Interviewer: How does a small protein grip a pocket lined with arginines and histidines, suited to phosphate, when its rim mixes exposed tryptophans with acidic side chains? That is the problem posed by this phosphohistidine phosphatase from Propionibacteriales.

The target sequence, possibly one domain of the protein, is: MKRTLVLMRHAKSSWTTDQPDFRRPLNERGVKDATAAGDILSRYPIGAVRASAATRTRETWQNAVEGGARCTDVEFLDDLYGAWPDRVLDVVRQLPEQVNTAVILGHEPTMSEVLHEVVSRWQFAGGPPDAFPTCTMAFIEFKKPWSDLKPGHGRLVRFESPRG

The starting design, an 85-residue minibinder, is: QRIRIHLTPENISKEIRRKLRKALLEYIRENIKKFAKEDDDDHRFVEITVNGKKYRAMITRYRDDDDDDDDDDVYEFSVNVRPAQ

Folding the sequences together gives this model.
Amino acid sequence: MKRTLVLMRHAKSSWTTDQPDFRRPLNERGVKDATAAGDILSRYPIGAVRASAATRTRETWQNAVEGGARCTDVEFLDDLYGAWPDRVLDVVRQLPEQVNTAVILGHEPTMSEVLHEVVSRWQFAGGPPDAFPTCTMAFIEFKKPWSDLKPGHGRLVRFESPRG
Amino acid sequence: QRIRIHLTPENISKEIRRKLRKALLEYIRENIKKFAKEDDDDHRFVEITVNGKKYRAMITRYRDDDDDDDDDDVYEFSVNVRPAQ
């Protein structure tokens, strides 16, 4: 059975407010980009979302919903803010096995490190991407249960950096 | 410029914590312009060697919501460390 893991970085955030990093909101560009990401995500049957609880990741998902993304099993997790890659992998391995498409919405540099650990087959020639910009979504396919995800099991099939 | 670091976890030995704090303060001071600019939207990983052992540090610029009067030259950071292997 084919599963799709979407690794997503939050959209562009603001530094113009006197907010703690955890509470920094999206800026206007980030809102537009997240909405555009939502349109792409609307084409997928997303069964689970696991997101950092930071404001910018919450707002990225909120605006993705405005753009057409839908999921009824959404969790915001404090420990995905500033997470080491192995915590992200643990979250993925604990996803319900009936879920076919899941989104992990988090932060750099962790998203890149998870991507490079999971993927061994790069659909795009030349190997792994050089960057993971804000609002980027990496779509990874694999054929194993979530609980059996191991390094190198994934194939990168889509890599999008939507701009609204 | 004054730099404050909140180092976690606290269960690392007192000697190692002191050396890590010193090395992290030096690193942040040398790179303070990168941490002060708006173009740093996320965390930063750095590798620090203490007593021949490598550690990974995750550095996040921190602001406390309770601080009503923040001096212009005070920078606070949250730093999580673990062994690199």

Designer: Every structure and outcome here comes from prediction rather than measurement, so real binding may differ. At the start, a binder loop puts D41, D42 and H43 into the pocket, while the binder's strands lie across the target's W84. Each mutant is compared with the template, the best design so far. Both chains have an R56, so I specify which.

Interviewer: What comes of E to D at position 38 with R to E at position 61?

Designer: The calculation has no real preference, so the template stays. In the loop, E38 rests against the target's W15 and hydrogen-bonds to it through the backbone; the shorter D38 holds neither contact. Strand position 61 only grazes the target's D21 with either charge.

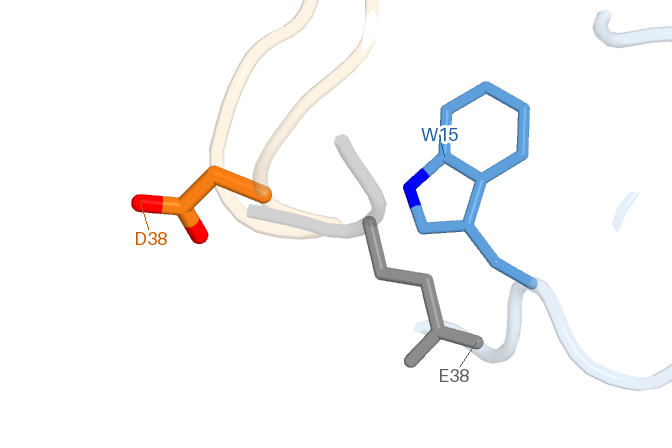
E to D at position 38 near the target's W15, with the old side chain gray, the new one orange and target residues blue. These views use one predicted model apiece and draw its polar contacts as dashes; some don't hold up in repeat predictions, and the text doesn't count them.

Interviewer: And D to N at position 40 with D to E at position 65?

Designer: Predicted affinity falls sharply, and the model cannot place the binder reliably. In the template, loop residue D40 brushes the target's W15 and strand residue D65 leans on its P20. Those modest contacts don't explain so large a loss.

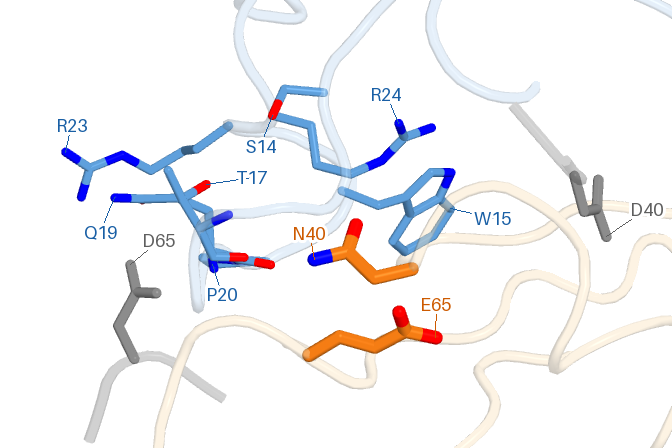
D to E at position 65 and D to N at position 40, overlaid on the template's pose, near target residues including W15, P20 and R24.

Interviewer: What about R to L at position 61 alone?

Designer: It outperforms in silico and becomes the template. Leucine hardly reaches the target's D21, just like arginine, but the binder's D41 now meets the target's H10, and its Y62 the target's P20. The benefit seems indirect, perhaps through how the strand settles.

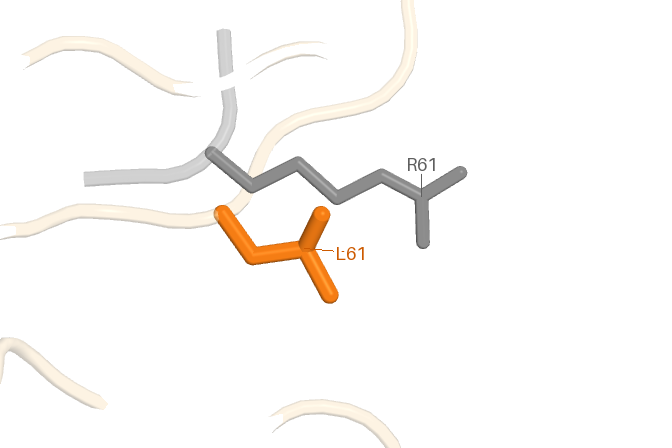
R to L at position 61, with no target residue close enough to draw.

Interviewer: How does R to W at position 56 of the binder fare?

Designer: The modelled interface deteriorates badly. On its strand, arginine both lies against the target's W84 and forms a salt bridge with E113. Tryptophan keeps only the W84 contact, which suggests that the charge pairing matters.

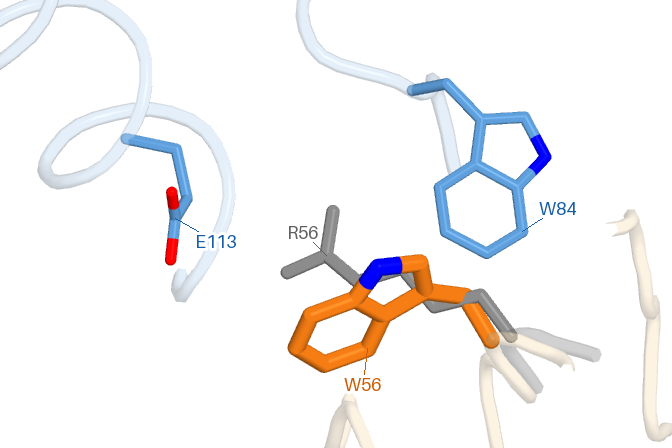
R to W at binder position 56, beside the target's W84 and E113.

Interviewer: Take E to Q at position 38, D to P at position 64 and D to N at position 65.

Designer: This mutant underperforms in silico. Positions 38 and 64 stay marginal to the interface. N65 replaces a like-charge encounter with the target's D18 by packing, which sounds helpful, but the binder's H43 loses its hydrogen bond to the target's G82 backbone while gaining contact with E108. Proline may also strain the strand; the causes can't be separated.

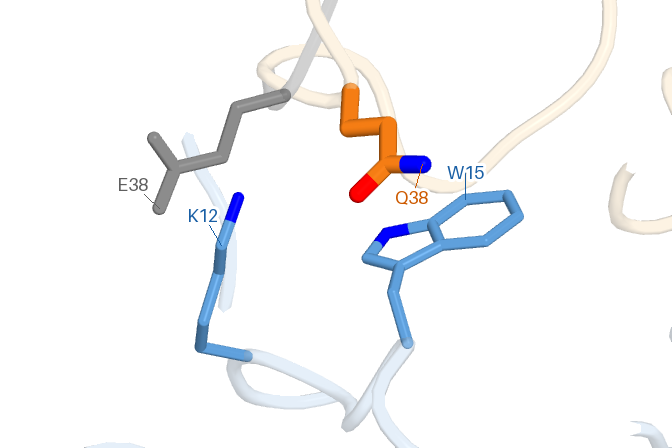
E to Q at position 38, near the target's K12 and W15.

Interviewer: What happens with D to N at position 41, D to K at position 42 and R to Y at position 56?

Designer: The calculation strongly disfavors it and finds no dependable binding arrangement. In the template, D41 pairs with the target's R24, and D42 with the target's R9 and R56, much as a phosphate might. Removing both negative charges and adding a positive one plausibly repels the pocket, though the binder's R56, partner to the target's E113, goes too.

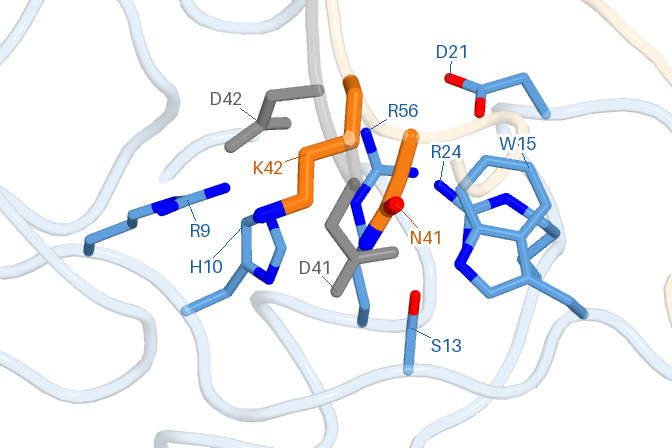
D to N at position 41 and D to K at position 42, overlaid on the template's pose, near target residues including R9, H10, R24 and R56.

Interviewer: And R to K at position 18 with H to M at position 43?

Designer: Predicted affinity drops steeply, with no trustworthy pose. Helical R18 has no stable contact with the target. H43 nestles against the target's Y81, G82 and H107, hydrogen-bonding to the backbones of G82 and E108. It is the tempting suspect, but this pair cannot establish that.

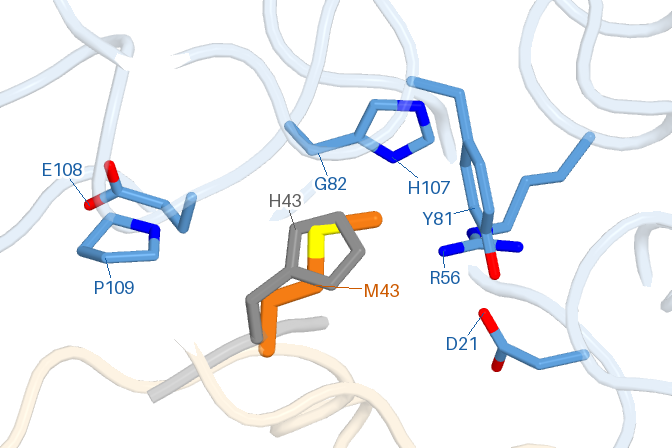
H to M at position 43, among target residues including Y81, G82, H107 and E108.

Interviewer: What of T to K at position 60 and R to K at position 82?

Designer: The mutant underperforms heavily in silico, its placement uncertain. Both sit on strands: T60 touches the target's D21, while R82 lies on W84 and pairs with D86. Lysine may crowd the first site, or miss arginine's flat guanidinium group at the second.

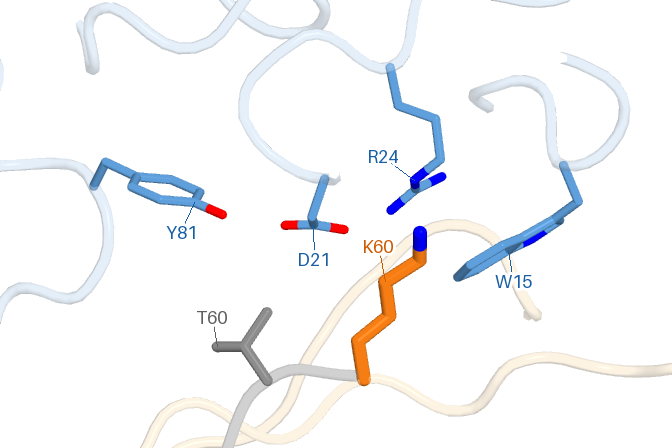
T to K at position 60, near the target's W15, D21, R24 and Y81.

Interviewer: Consider H to M at position 43, R to F at position 63 and D to M at position 73.

Designer: The modelled interface improves, and all three enter the template. M43 keeps histidine's packing and its backbone bond to the target's E108, giving up the bond to G82. So methionine can fit here, and cannot alone explain the earlier collapse. F63 only skims the target, and M73 makes no lasting contact. The binder's D41 gains a salt bridge to the target's R9 while losing contacts with H10 and W15. No single replacement earns the credit.

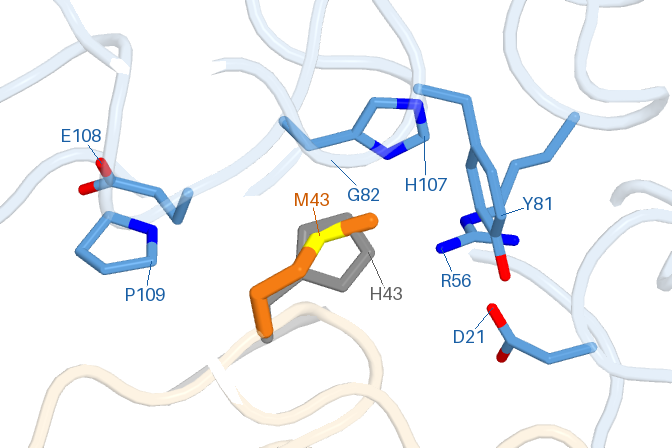
H to M at position 43, with the target's Y81, G82, H107 and E108 among its neighbors.

Interviewer: How about K to R at position 37, D to F at position 39, F to W at position 45 and D to E at position 65?

Designer: It is heavily disfavored by the calculation, which settles on no clear pose. K37 is peripheral, but removing D39 sacrifices a salt bridge with the target's K12. Strand residue F45 fits against the target's W84, P109 and E113, where tryptophan may be too bulky. E65 retains a negative charge that sits near the target's D18 in the template. Any could contribute.

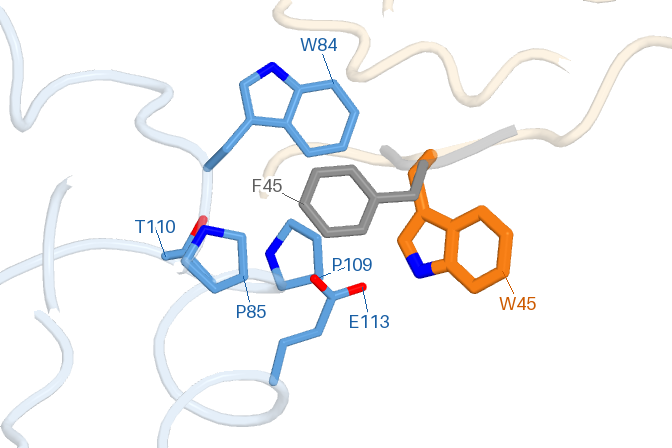
F to W at position 45, beside the target's W84, P85, P109, T110 and E113.

Interviewer: And A to L at position 36 with Y to T at position 62?

Designer: Predicted affinity rises, so both are carried forward. Loop residue L36 makes no persistent contact. Position 62 exchanges tyrosine's packing on the target's P20 for a backbone-to-backbone hydrogen bond with D21; the smaller, strand-friendly threonine may let the chains approach. The gain comes despite the binder's D41 losing its R9 bridge and W15 packing, and D66 nearing the target's like-charged D18.

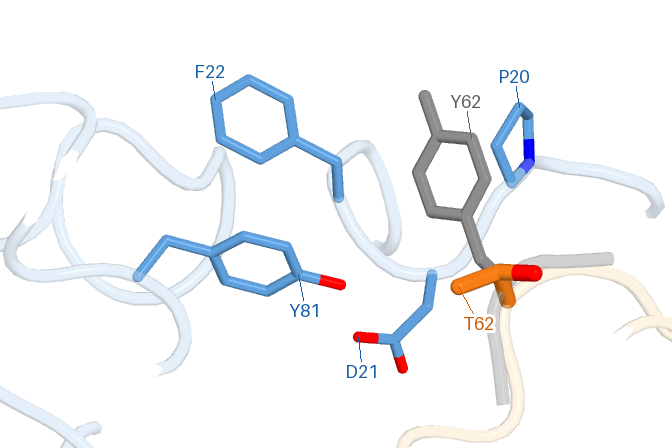
Y to T at position 62, near the target's P20, D21, F22 and Y81.

Interviewer: What follows from E to P at position 38, D to S at position 40 and D to G at position 42?

Designer: The modelled interface deteriorates. In this template, D40 pairs with the target's R24 and hydrogen-bonds to S13; serine hardly engages. G42 loses all of aspartate's pocket contacts, and P38 shifts a backbone bond from the target's K12 to W15. The binder's D41 picks up R9 and H10, but M43 loses its bond to E108. Removing two acids together may be more than the loop can absorb.

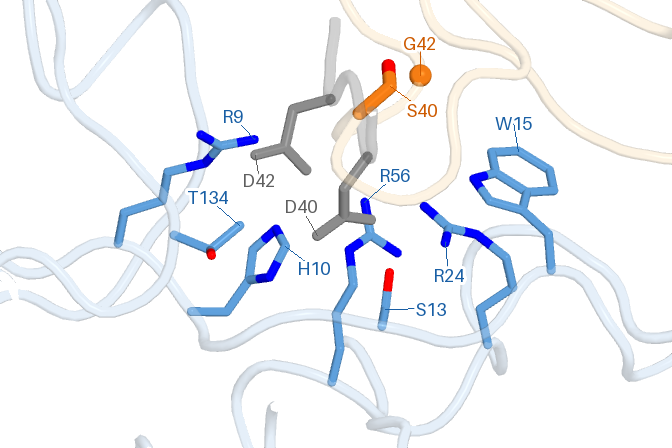
D to S at position 40 and D to G at position 42, near target residues including R9, H10, S13 and R24.

Interviewer: Take E to R at position 38, R to V at position 56, and D to N at positions 64 and 66.

Designer: Predicted affinity falls a long way. V56 still touches the target's W84 but cannot pair with E113, echoing the tryptophan result. R38 trades a backbone bond to K12 for packing on W15, and the asparagines contribute little. The binder's M58 and N80 also lose contacts with A83 and W84, respectively. The missing salt bridge is a likely cause, though not isolated.

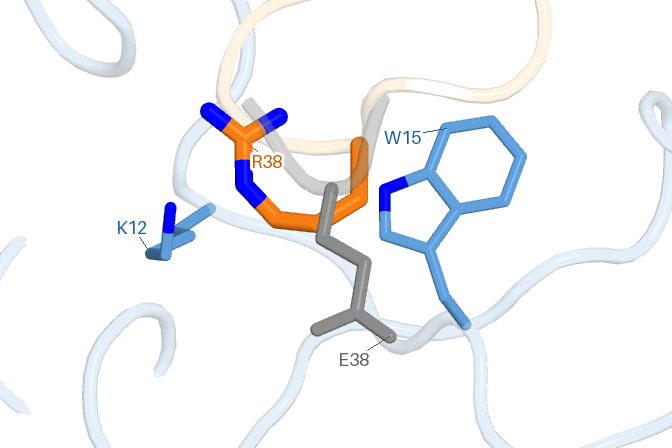
E to R at position 38, near the target's K12 and W15.

Interviewer: What about D to N at position 42, L to I at position 61 and F to Y at position 63?

Designer: This combination is disfavored by the calculation. Neutral N42 leaves the pocket's arginines for the target's W15 and D21, and neighboring M43 lets go of Y81, H107 and E108. I61 stays marginal. New contacts, from Y63 to the target's Q19 and P20 and from D40 to its H10 and K12, apparently don't offset the displaced loop.

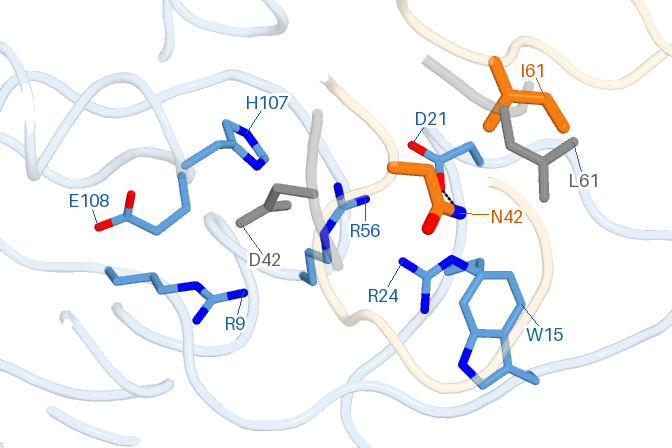
D to N at position 42 and L to I at position 61, with target residues including R9, W15, D21 and H107.

Interviewer: And D to S at position 40, M to L at position 58, N to S at position 80 and V to A at position 81?

Designer: The mutant outperforms in silico and becomes the template. On the strands, L58 keeps the target's G82 and W84 and exchanges A83 for P109, a hydrophobic patch that may suit branched leucine. S80 preserves the hydrogen bond to W84, which A81 just grazes. S40 surrenders aspartate's polar network, so that acid is dispensable here, with D41 and D42 present. The credit belongs to the group.

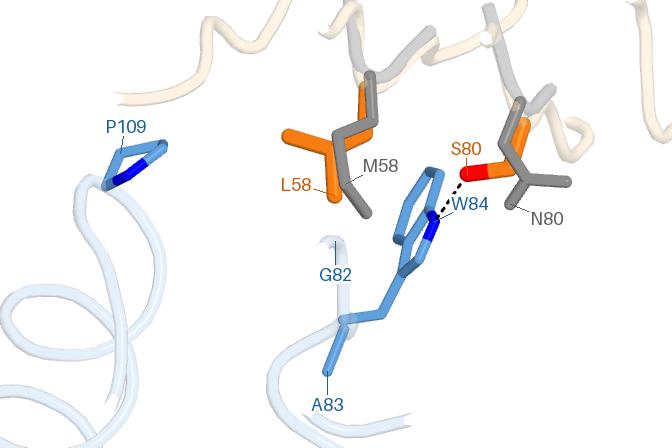
M to L at position 58 and N to S at position 80, beside the target's G82, A83, W84 and P109.

Interviewer: What does D to P at position 66 do?

Designer: Predicted affinity is essentially unchanged, and the template stands. In this loop, proline packs against the target's D18, removing a like-charge pairing, and the binder's E38 gains a backbone bond to W15. That repulsion presumably costs little.

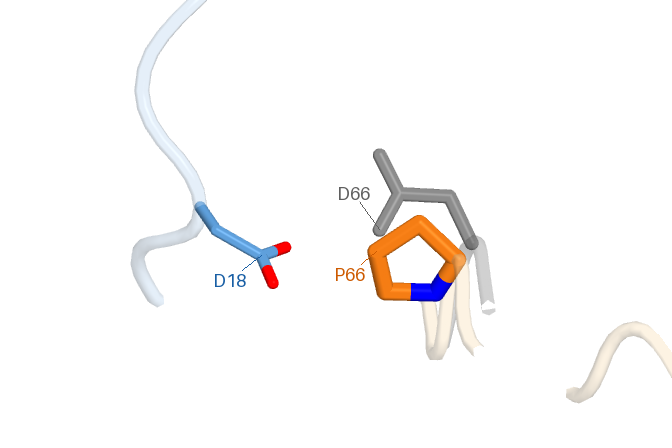
D to P at position 66, next to the target's D18.

Interviewer: And D to G at position 42 with D to Y at position 65?

Designer: The two designs perform about equally in silico, so neither replacement is kept. G42 forfeits the pocket contacts, but the binder's D41 takes over the target's R9 and H10, releasing K12 and W15. Y65 adds packing on the target's D18. The pocket seems able to accept a neighboring aspartate instead, although a similar shift accompanied a loss earlier.

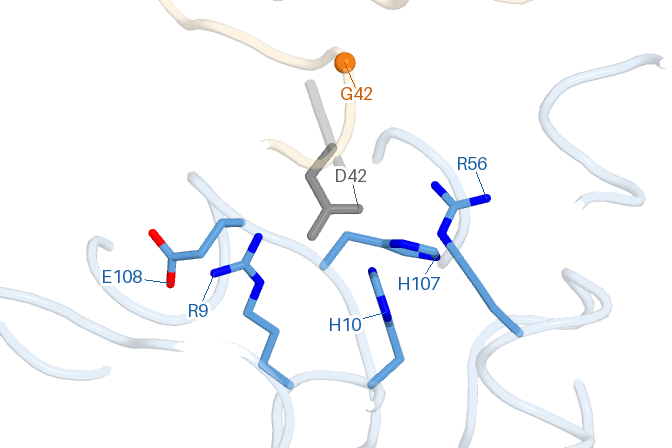
D to G at position 42, near the target's R9, H10, R56, H107 and E108.

Interviewer: Which design comes out best overall?

Designer: The current template, which far outperforms the start in silico and has a confidently predicted interface. It carries L36, S40, M43, L58, L61, T62, F63, M73, S80 and A81.

Its sequence is: QRIRIHLTPENISKEIRRKLRKALLEYIRENIKKFLKEDSDDMRFVEITVNGKKYRALITLTFDDDDDDDDDMVYEFSVSARPAQ

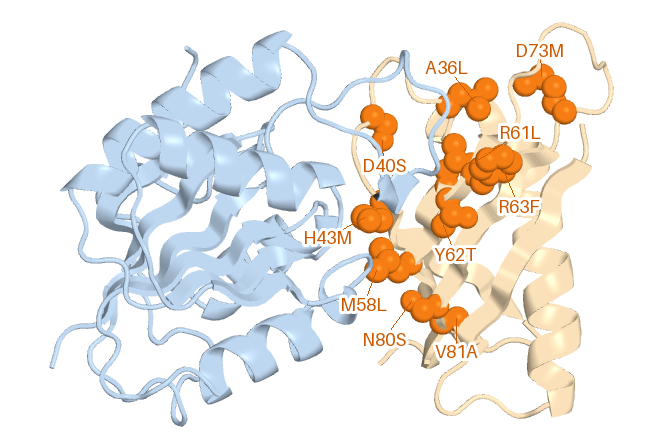
The final complex, with the target pale blue, the binder pale orange and side chains that differ from the start as orange spheres.

Interviewer: So what does this target want from a binder?

Designer: The predictions favor a loop that delivers negative charge into the pocket: D41 toward the target's K12 and R24, and D42 toward its R9, R56 and histidines. D41 can sometimes cover for D42, but every mutant lacking D42 at best breaks even. Beside them, methionine or histidine at position 43 packs on the target's Y81 and H107 and bonds to E108 through the backbone.

Around the target's W84, they favor hydrophobic F45 and L58, a small hydrogen-bonding residue at position 80, and arginines at binder positions 56 and 82 that touch the ring while pairing with E113 and D86. Compact threonines at positions 60 and 62 meet the target's Y81 and D21.

Above all, the predictions argue against replacing the binder's R56 with an uncharged residue. More tentatively, since these replacements came in groups, avoid stripping the loop of several acids, lysine at positions 42, 60 or 82, tryptophan at 45 and glutamate at 65.